The binder covered a surface of the Flavin reductase like domain-containing protein made up of short helical stretches, the strands beside them and the loops in between, a patch that mixed polar and charged side chains with a few hydrophobic ones. All structures and binding effects described here were computed, and none was measured.

The target sequence was: MSNFFTENIQEGMNYLHKHGAFLTAKAGDITNTMTISWGNIGFQWNRPVFTVLVRKSRYTHDLIEKANEFTVSIPLTDKMKSQLALCGSKSGRDINKLDAANLILCNGKTLSTPVIEDCELHYECKIVYKQEMNSDLLDSDIKASFYGEDDYHTIYVGEIVDCYKIEK

The starting design, a 70-residue minibinder, was: MKTLFDVWQYIKEQKADKEMTEKELEEFIEELEEKFGDTIDFDDFIDDLYNRYIYVNDNGKFVIAPPFQQ

Predicted starting complex, target first:
């Protein structure tokens, strides 16, 4: 692991909260990126993990189910707000989000799933657990605010197998 | 009862993929405050909107990009 997993957590979570991050998955020759604004970095099962949520309706959900990997690329600046907004509102089924947002995929350090070149902070993850959300267990206000159309997330826990910050 | 989901459904119905001038965006934000200002933390919502859910297109116009909730 290029950096220790706690080294950039504060800055990474601040920018995930402030603007979001890119979640990338690859299945065969197909790669897709979507914006996430929610996630967790922690320590579970004696390993560092990045937990992400993906709605069942998203194109990335289909890919991540097949790939068993994902990457999270977090911009550590305000410069990618528009790209994050675009990738959070559009489906990769309907448009080429990489071209529309001027995003460039590049090789990561460890996994075959690419990262977003212009982002500073990258987490490369292997999926070790997934769980479909049980709607009966949701707090009623959360359910009303985020699940009015019954499009629940699948929770993916990824072991962080590499993480690093790139100077830009 | 008006929730954050209702706010985003309204925005999606009114302004999804529509470009706006800065003035048109400001007028729409005033409309949102009139409709929803009592039912959500509107200052936090507006911060989120500008930080996460707006882009400027090739024409230099503002577009609201609602979160993908489908």
């Amino acid at each position: 692991m290029s950096n220790f997993f706690t080294e950039n957590i504060q800055e990474g979570m601040n920018y995930l909260h402030k603007h979001g991050a890119f979640l990338t998955a690859k299945a065969g020759d197909i790669t897709n990126t979507m914006t996430i604004s929610w996630g967790n970095i922690g320590f579970q099962w004696n390993r560092p993990v990045f937990t992400v949520l993906v709605r069942k309706s998203r194109y990335t959900h289909d890919l991540i189910e097949k790939a068993n990997e994902f990457t999270v690329s977090i911009p550590l600046t305000d410069k990618m707000k528009s790209q994050l907004a675009l990738c959070g509102s559009k489906s990769g089924r309907d448009i080429n989000k990489l071209d529309a947002a001027n995003l460039i995929l590049c090789n990561g350090k460890t996994l075959s799933t690419p990262v977003i070149e212009d982002c500073e902070l990258h987490y490369e993850c292997k999926i070790v657990y997934k769980q479909e959300m049980n709607s009966d267990l949701l707090d009623s206000d959360i359910k009303a605010s985020f699940y009015g159309e019954d499009d629940y997330h699948t929770i993916y826990v990824g072991e962080i197998v590499d993480c690093y910050k790139i100077e830009k | 009862m008006k929730t954050l989901f209702d706010v985003w459904q309204y925005i999606k119905e009114q302004k999804a993929d529509k470009e706006m001038t800065e003035k048109e965006l400001e007028e729409f934000i005033e409309e949102l405050e009139e409709k929803f200002g009592d039912t959500i933390d509107f200052d936090d919502f507006i911060d989120d909107l500008y930080n996460r859910y707006i882009y400027v297109n090739d024409n230099g116009k503002f577009v609201i990009a609602p979160p993908f909730q489908q």

The first candidate combined F5Q, R52W and Y55S, and its predicted affinity was lower. In the starting binder, Phe5 lay against the target's Ser145, Gly148 and Glu149, Arg52 hydrogen-bonded to the backbone of the target's His17, and Tyr55 covered the target's Ser82, Ala85 and Leu86. The candidate could not be placed reliably, so blame could not be divided among the mutations.

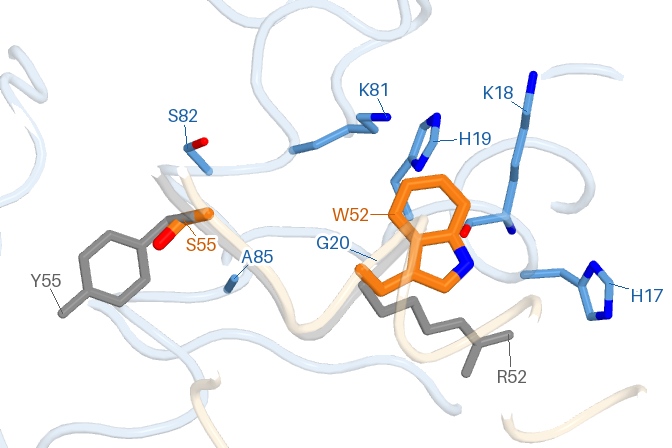
R52W and Y55S overlaid on the earlier pose, with old side chains gray, new ones orange and target residues, including His17, His19 and Ser82, blue. The close-ups each come from a single predicted structure, whose polar contacts are dashed; a bond that most other predictions lack is treated as absent in the text.

A65S also lowered predicted affinity. The binder's Ala65 had rested on the target's Ala85, and with serine the binding mode became uncertain. A hydroxyl was probably ill suited to this small nonpolar contact.

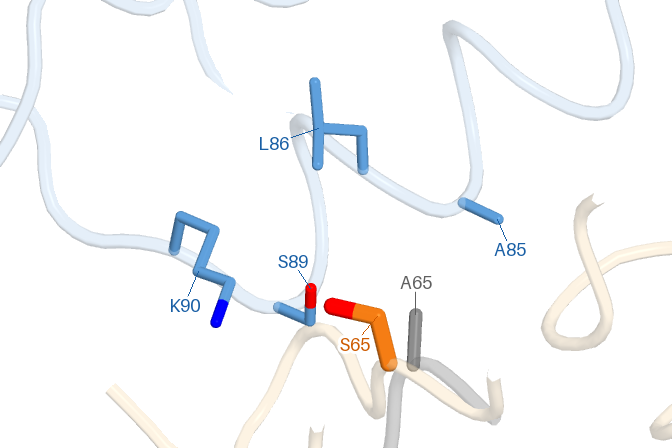
A65S overlaid on the earlier pose, near the target's Ala85 and Leu86.

With F5R, N51Q and R52I together, predicted affinity fell and no clear pose emerged. The mutations removed the ring beside the target's Ser145 and altered both binder residues that met the target's His19, any of which could have mattered.

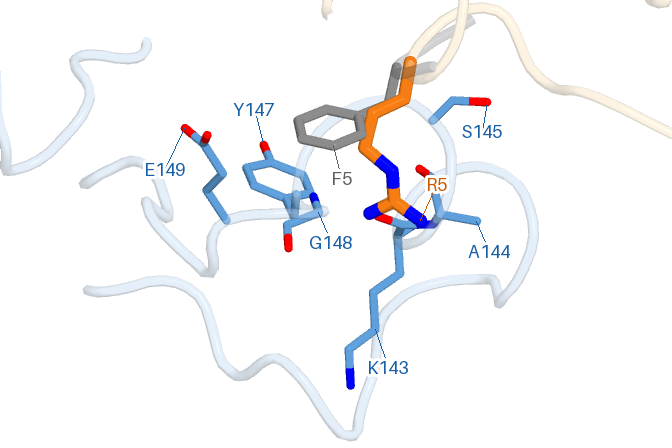
F5R overlaid on the earlier pose, near the target's Ser145, Gly148 and Glu149.

R52N alone gave lower predicted affinity. Arginine had reached from the binder's third helix to the target's His17 and His19. Asparagine, shorter and uncharged, may have been unable to span that gap, although the resulting complex was too uncertain to show it.

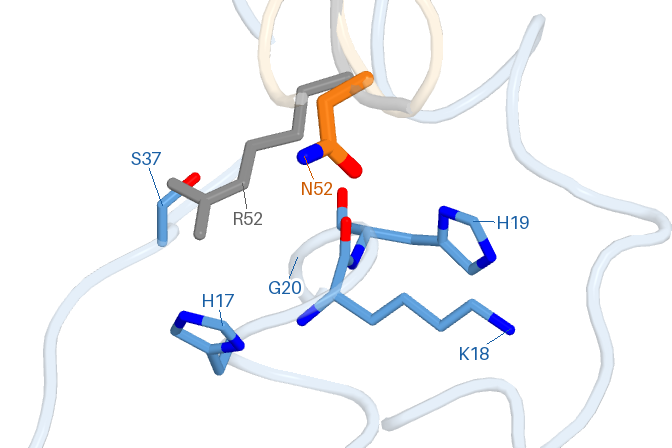
R52N overlaid on the earlier pose, near the target's His17 and His19.

A65M lowered predicted affinity and left the pose unresolved. Methionine kept the position nonpolar but added considerable bulk. Taken with the serine result, this suggested that the contact with the target's Ala85 called for a side chain both small and nonpolar.

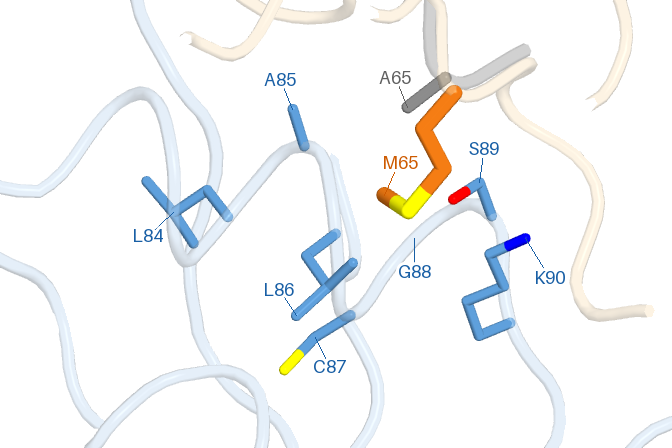
A65M overlaid on the earlier pose, near the target's Ala85 and Ser89.

R52K raised predicted affinity and became the running best. Lysine preserved the hydrogen bond to the backbone of the target's His17 and the packing on His19, and also lay against Lys18 and Ser37. Its slimmer tip perhaps fitted better than a guanidinium group while retaining reach and charge. Elsewhere, the binder's Leu4 drew away from the target's Phe146.

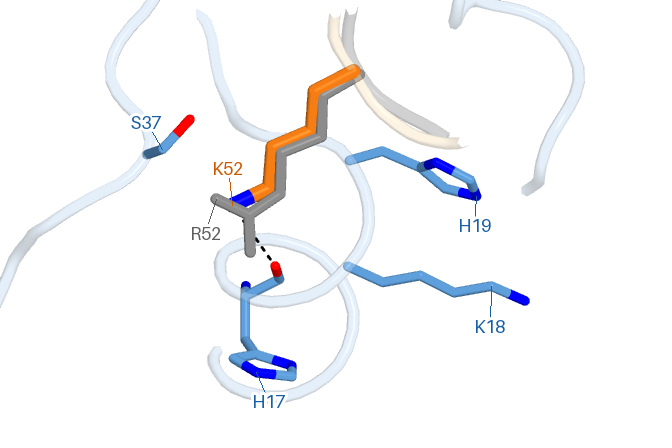
R52K with the target's His17, Lys18, His19 and Ser37.

On this new background, M1R, N51D and Y55T made predicted affinity much lower. The binder's Met1 had only grazed the target's Asp141, whereas Asn51 had packed on the target's Lys18 and His19, and Tyr55 on Ser82. The latter losses seemed likelier causes, but no dependable pose was available to separate them.

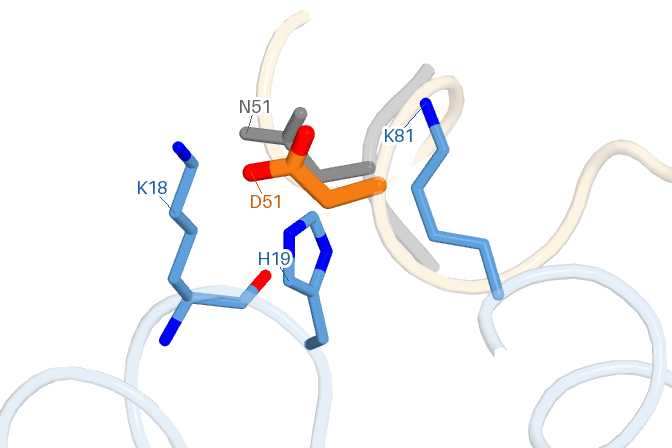
N51D overlaid on the earlier pose, near the target's Lys18, His19 and Lys81.

Predicted affinity dropped sharply with I54P. The binder's Ile54 had scarcely met the target's Ala85, so lost contact explained little. Proline lacks an amide hydrogen and restricts the backbone, and it may have distorted the binder's first strand, which would account for the failure to find a settled pose.

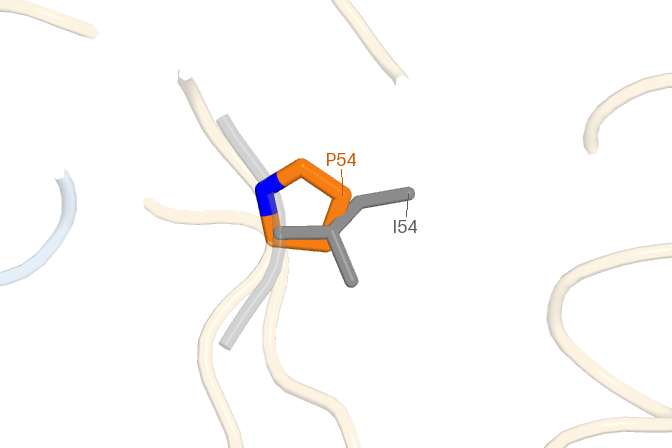
I54P, with no target residue close enough to be drawn.

The combination of N51D, A65S and Q69K likewise gave much lower predicted affinity and no trustworthy pose. It included the serine already unfavorable alone and changed the binder residue beside the target's His19. It also replaced Gln69, which had packed on the target's Met34 and Arg58, with a positive charge that the arginine might have repelled.

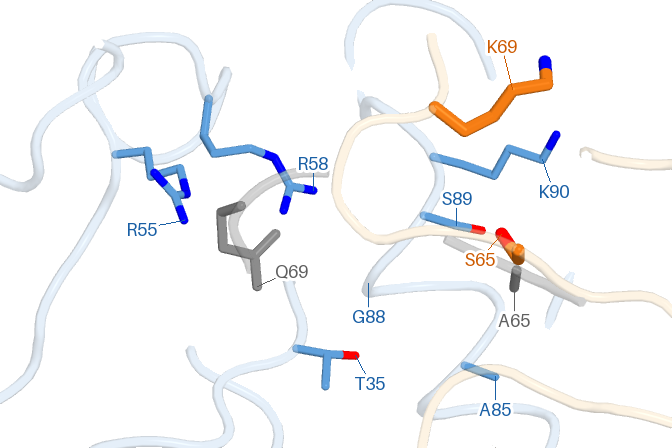
Q69K and A65S overlaid on the earlier pose, near the target's Arg55, Arg58 and Ala85.

Q69A left predicted affinity essentially unchanged and was not kept. Alanine gave up the packing on the target's Met34 and Arg58 and only brushed Ser57, Arg58 and Asp151, implying that the glutamine side chain had contributed little.

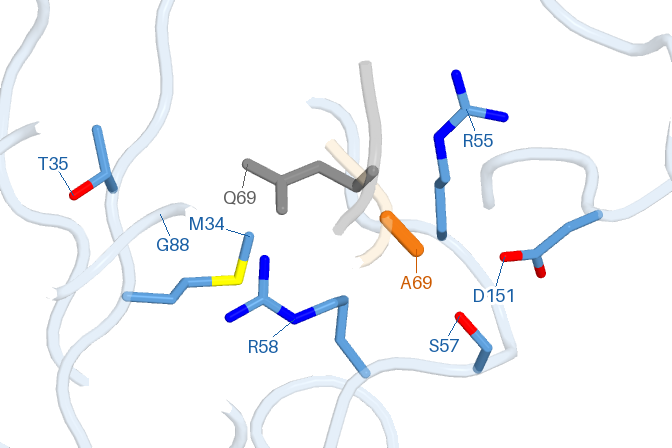
Q69A with the target's Met34, Ser57, Arg58 and Asp151.

N51Q, this time alone, lowered predicted affinity. Asparagine had packed on the target's Lys18 and His19, with a backbone hydrogen bond to His19. Glutamine offered the same amide on a longer chain yet yielded no reliable pose, pointing to a close constraint on shape.

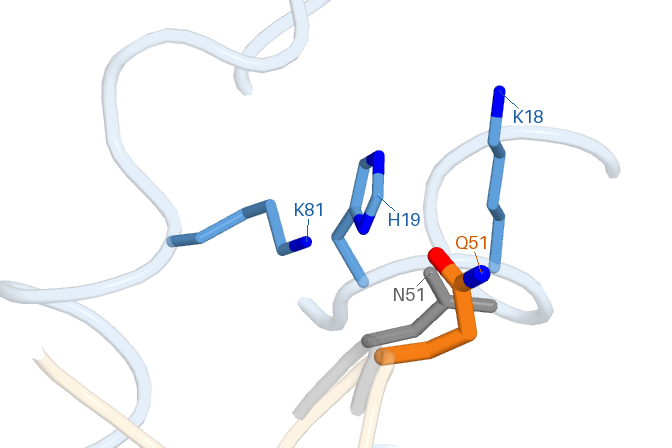
N51Q with the target's Lys18, His19 and Lys81.

D17T made no appreciable difference to predicted affinity, and the running best stood. The binder's Asp17 had formed a salt bridge with the target's Lys90, whereas threonine made no lasting contact. The bridge thus appeared dispensable, as ion pairs exposed to water often are.

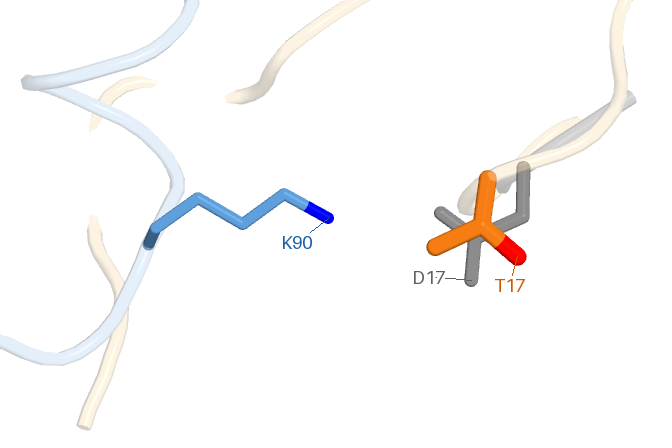
D17T with the target's Lys90.

Together, M1K, F68L and Q69N gave higher predicted affinity, and all were carried into the running best. The binder's Lys1 formed a salt bridge with the target's Asp141. Leu68 kept phenylalanine's backbone hydrogen bond with the target's Gly88 and its packing on Arg58 and Ser89, while adding Lys90 and Ser91. Asn69 traded glutamine's packing for glancing contacts. Either the new charge pair or the closer fit to the loop could have helped, but neither was tested alone.

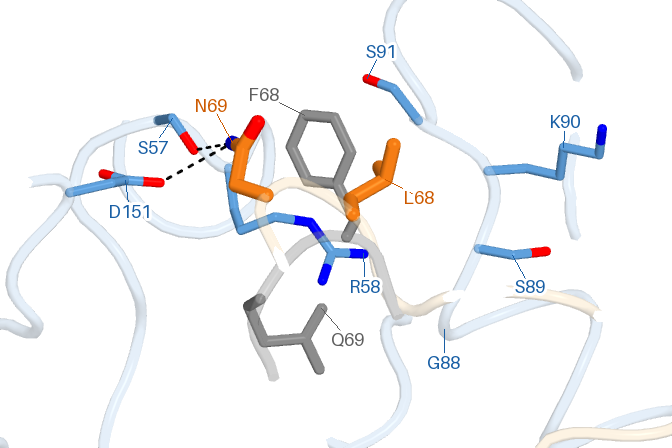
F68L and Q69N with the target's Arg58 and the loop around Ser89 and Lys90.

Adding F5R, A65L and L68F produced a large fall in predicted affinity, with no credible pose. These mutations removed the ring beside the target's Ser145, put bulk against Ala85, where methionine had already fared poorly, and withdrew the leucine from Lys90 and Ser91. Their separate effects remained unknown.

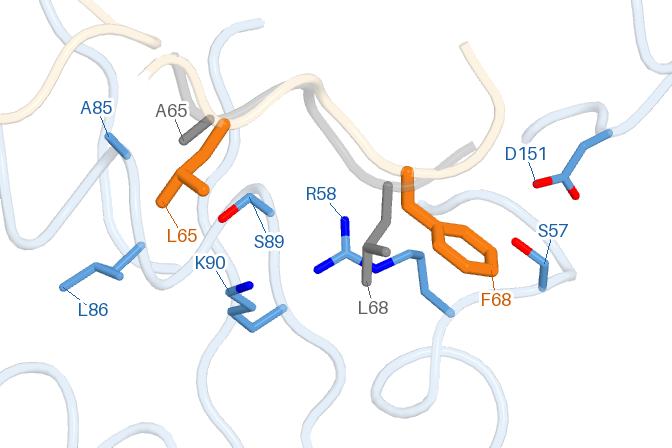
L68F and A65L overlaid on the earlier pose, near the target's Arg58, Ala85 and Ser89.

Predicted affinity was lower with L4D. The binder's Leu4 had only lightly touched the target's Ser145 and Phe146, and aspartate held no steady contact. So slight a loss hardly explained the result; the charge may instead have unsettled the binder's first helix or its packing.

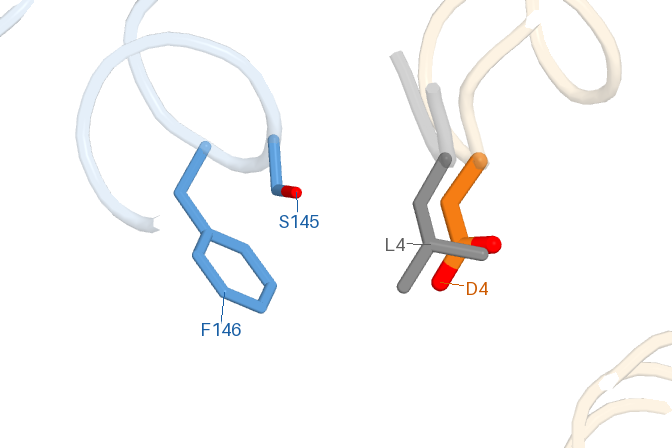
L4D with the target's Ser145 and Phe146.

N69S left predicted affinity about level and was set aside. Serine replaced asparagine's loose contacts with a hydrogen bond to the target's Glu149, but that bond perhaps only repaid the cost of displacing water.

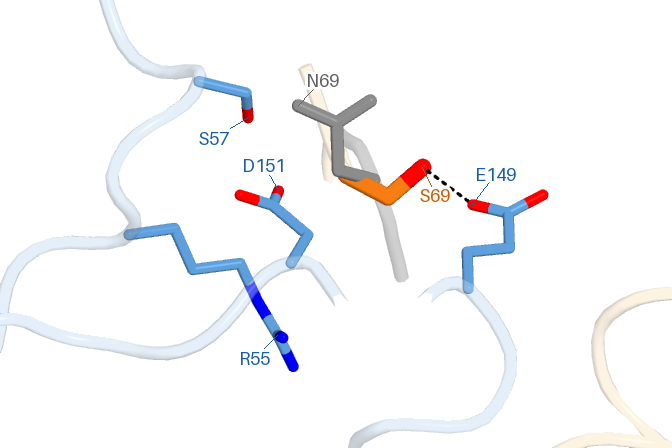
N69S with the target's Arg55, Ser57, Glu149 and Asp151.

N51T resulted in lower predicted affinity. Threonine still packed on the target's Lys18 but lost both the packing and the hydrogen bond with His19. The binder's Tyr50 and Ile54 gained backbone hydrogen bonds to the target's Lys81, and Lys52 exchanged packing on Ser37 for a hydrogen bond. These gains evidently did not compensate, consistent with asparagine's shape being important at His19.

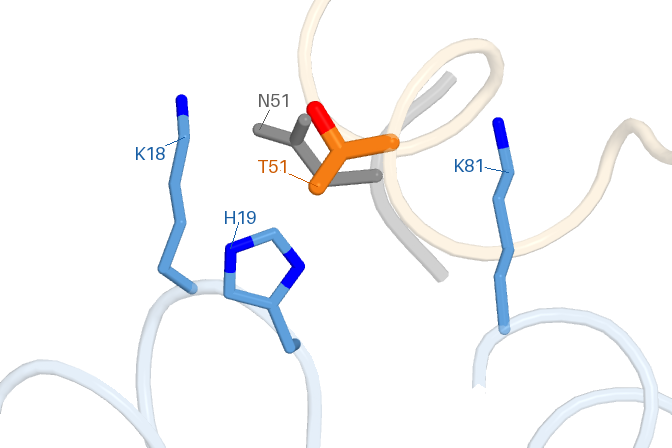
N51T with the target's Lys18, His19 and Lys81.

For T3I, F5A and L68N together, predicted affinity was far lower and the pose indeterminate. The binder's Thr3 had rested on the target's Ala144, Phe5 on Ser145 and its neighbors, and Leu68 on the loop around Ser89. Removing hydrophobic surface at separate sites plausibly weakened both, though no single mutation could be held responsible.

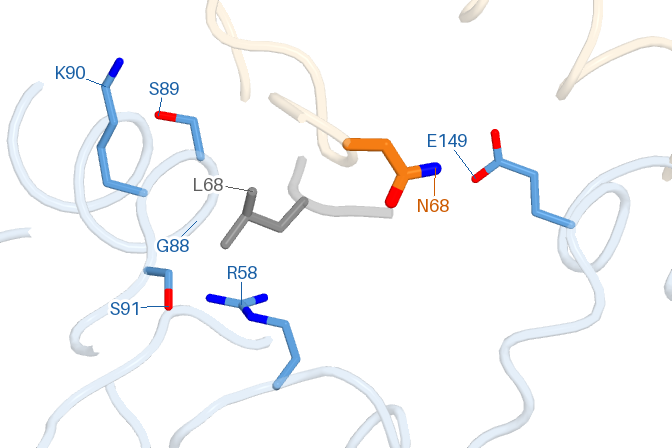
L68N overlaid on the earlier pose, near the target's Arg58, Gly88, Ser89 and Lys90.

A16G made predicted affinity much higher and became the running best. Neither alanine nor glycine held a steady contact with the target, so the effect appeared indirect. The binder's Lys52 gained a hydrogen bond to the target's Ser37, while Asn69 packed on the target's Met34 and bonded to the backbone of Leu53. Glycine's conformational freedom may have let its loop relax and the binder seat better, though the contacts did not establish this.

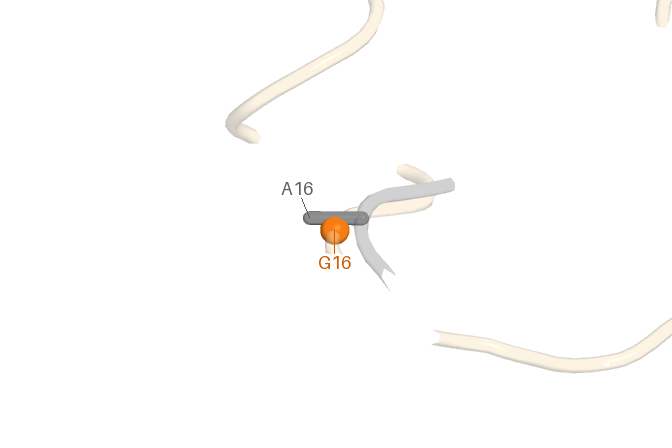
A16G, with no target residue near enough to be drawn.

The best design overall carried M1K, A16G, R52K, F68L and Q69N. Its modelled interface was confident, and its predicted affinity was much higher than that of the starting design.

Its sequence was: KKTLFDVWQYIKEQKGDKEMTEKELEEFIEELEEKFGDTIDFDDFIDDLYNKYIYVNDNGKFVIAPPLNQ

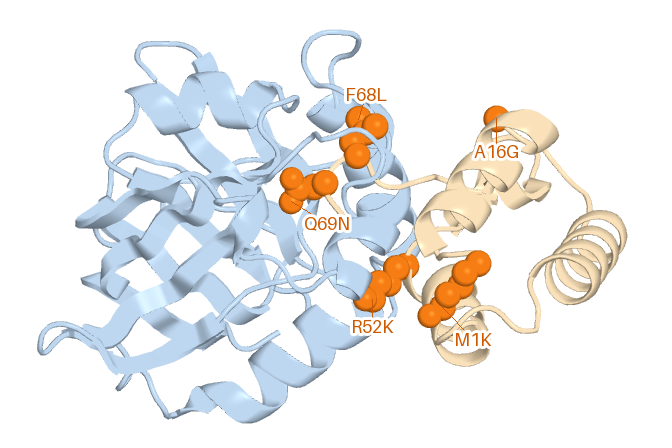
The final complex, with the target pale blue, the binder pale orange and the side chains that differ from the start as orange spheres.

The predictions favored a binder that met the target's His17, Lys18, His19 and Ser37 with asparagine at position 51 and a long, slender, positive lysine at 52. They favored a small nonpolar side chain at 65, against the target's Ala85, and glycine in the binder's loop at 16. Leucine at 68 fitted the target's loop around Ser89, although its benefit was never isolated. The binder's Phe5, on the target's Ser145, and Tyr55, on Ser82 and Leu86, also carried the interface, but were replaced only in unfavorable combinations. The binder's Asn69 and Gln70 finally bonded to the target's strand around Arg55, yet earlier backgrounds had tolerated small residues at 69, as well as loss of the salt bridge at 17. The changes to avoid, on these predictions, were proline at 54, aspartate at 4, added bulk or polarity at 65, asparagine at 52, and glutamine or threonine at 51.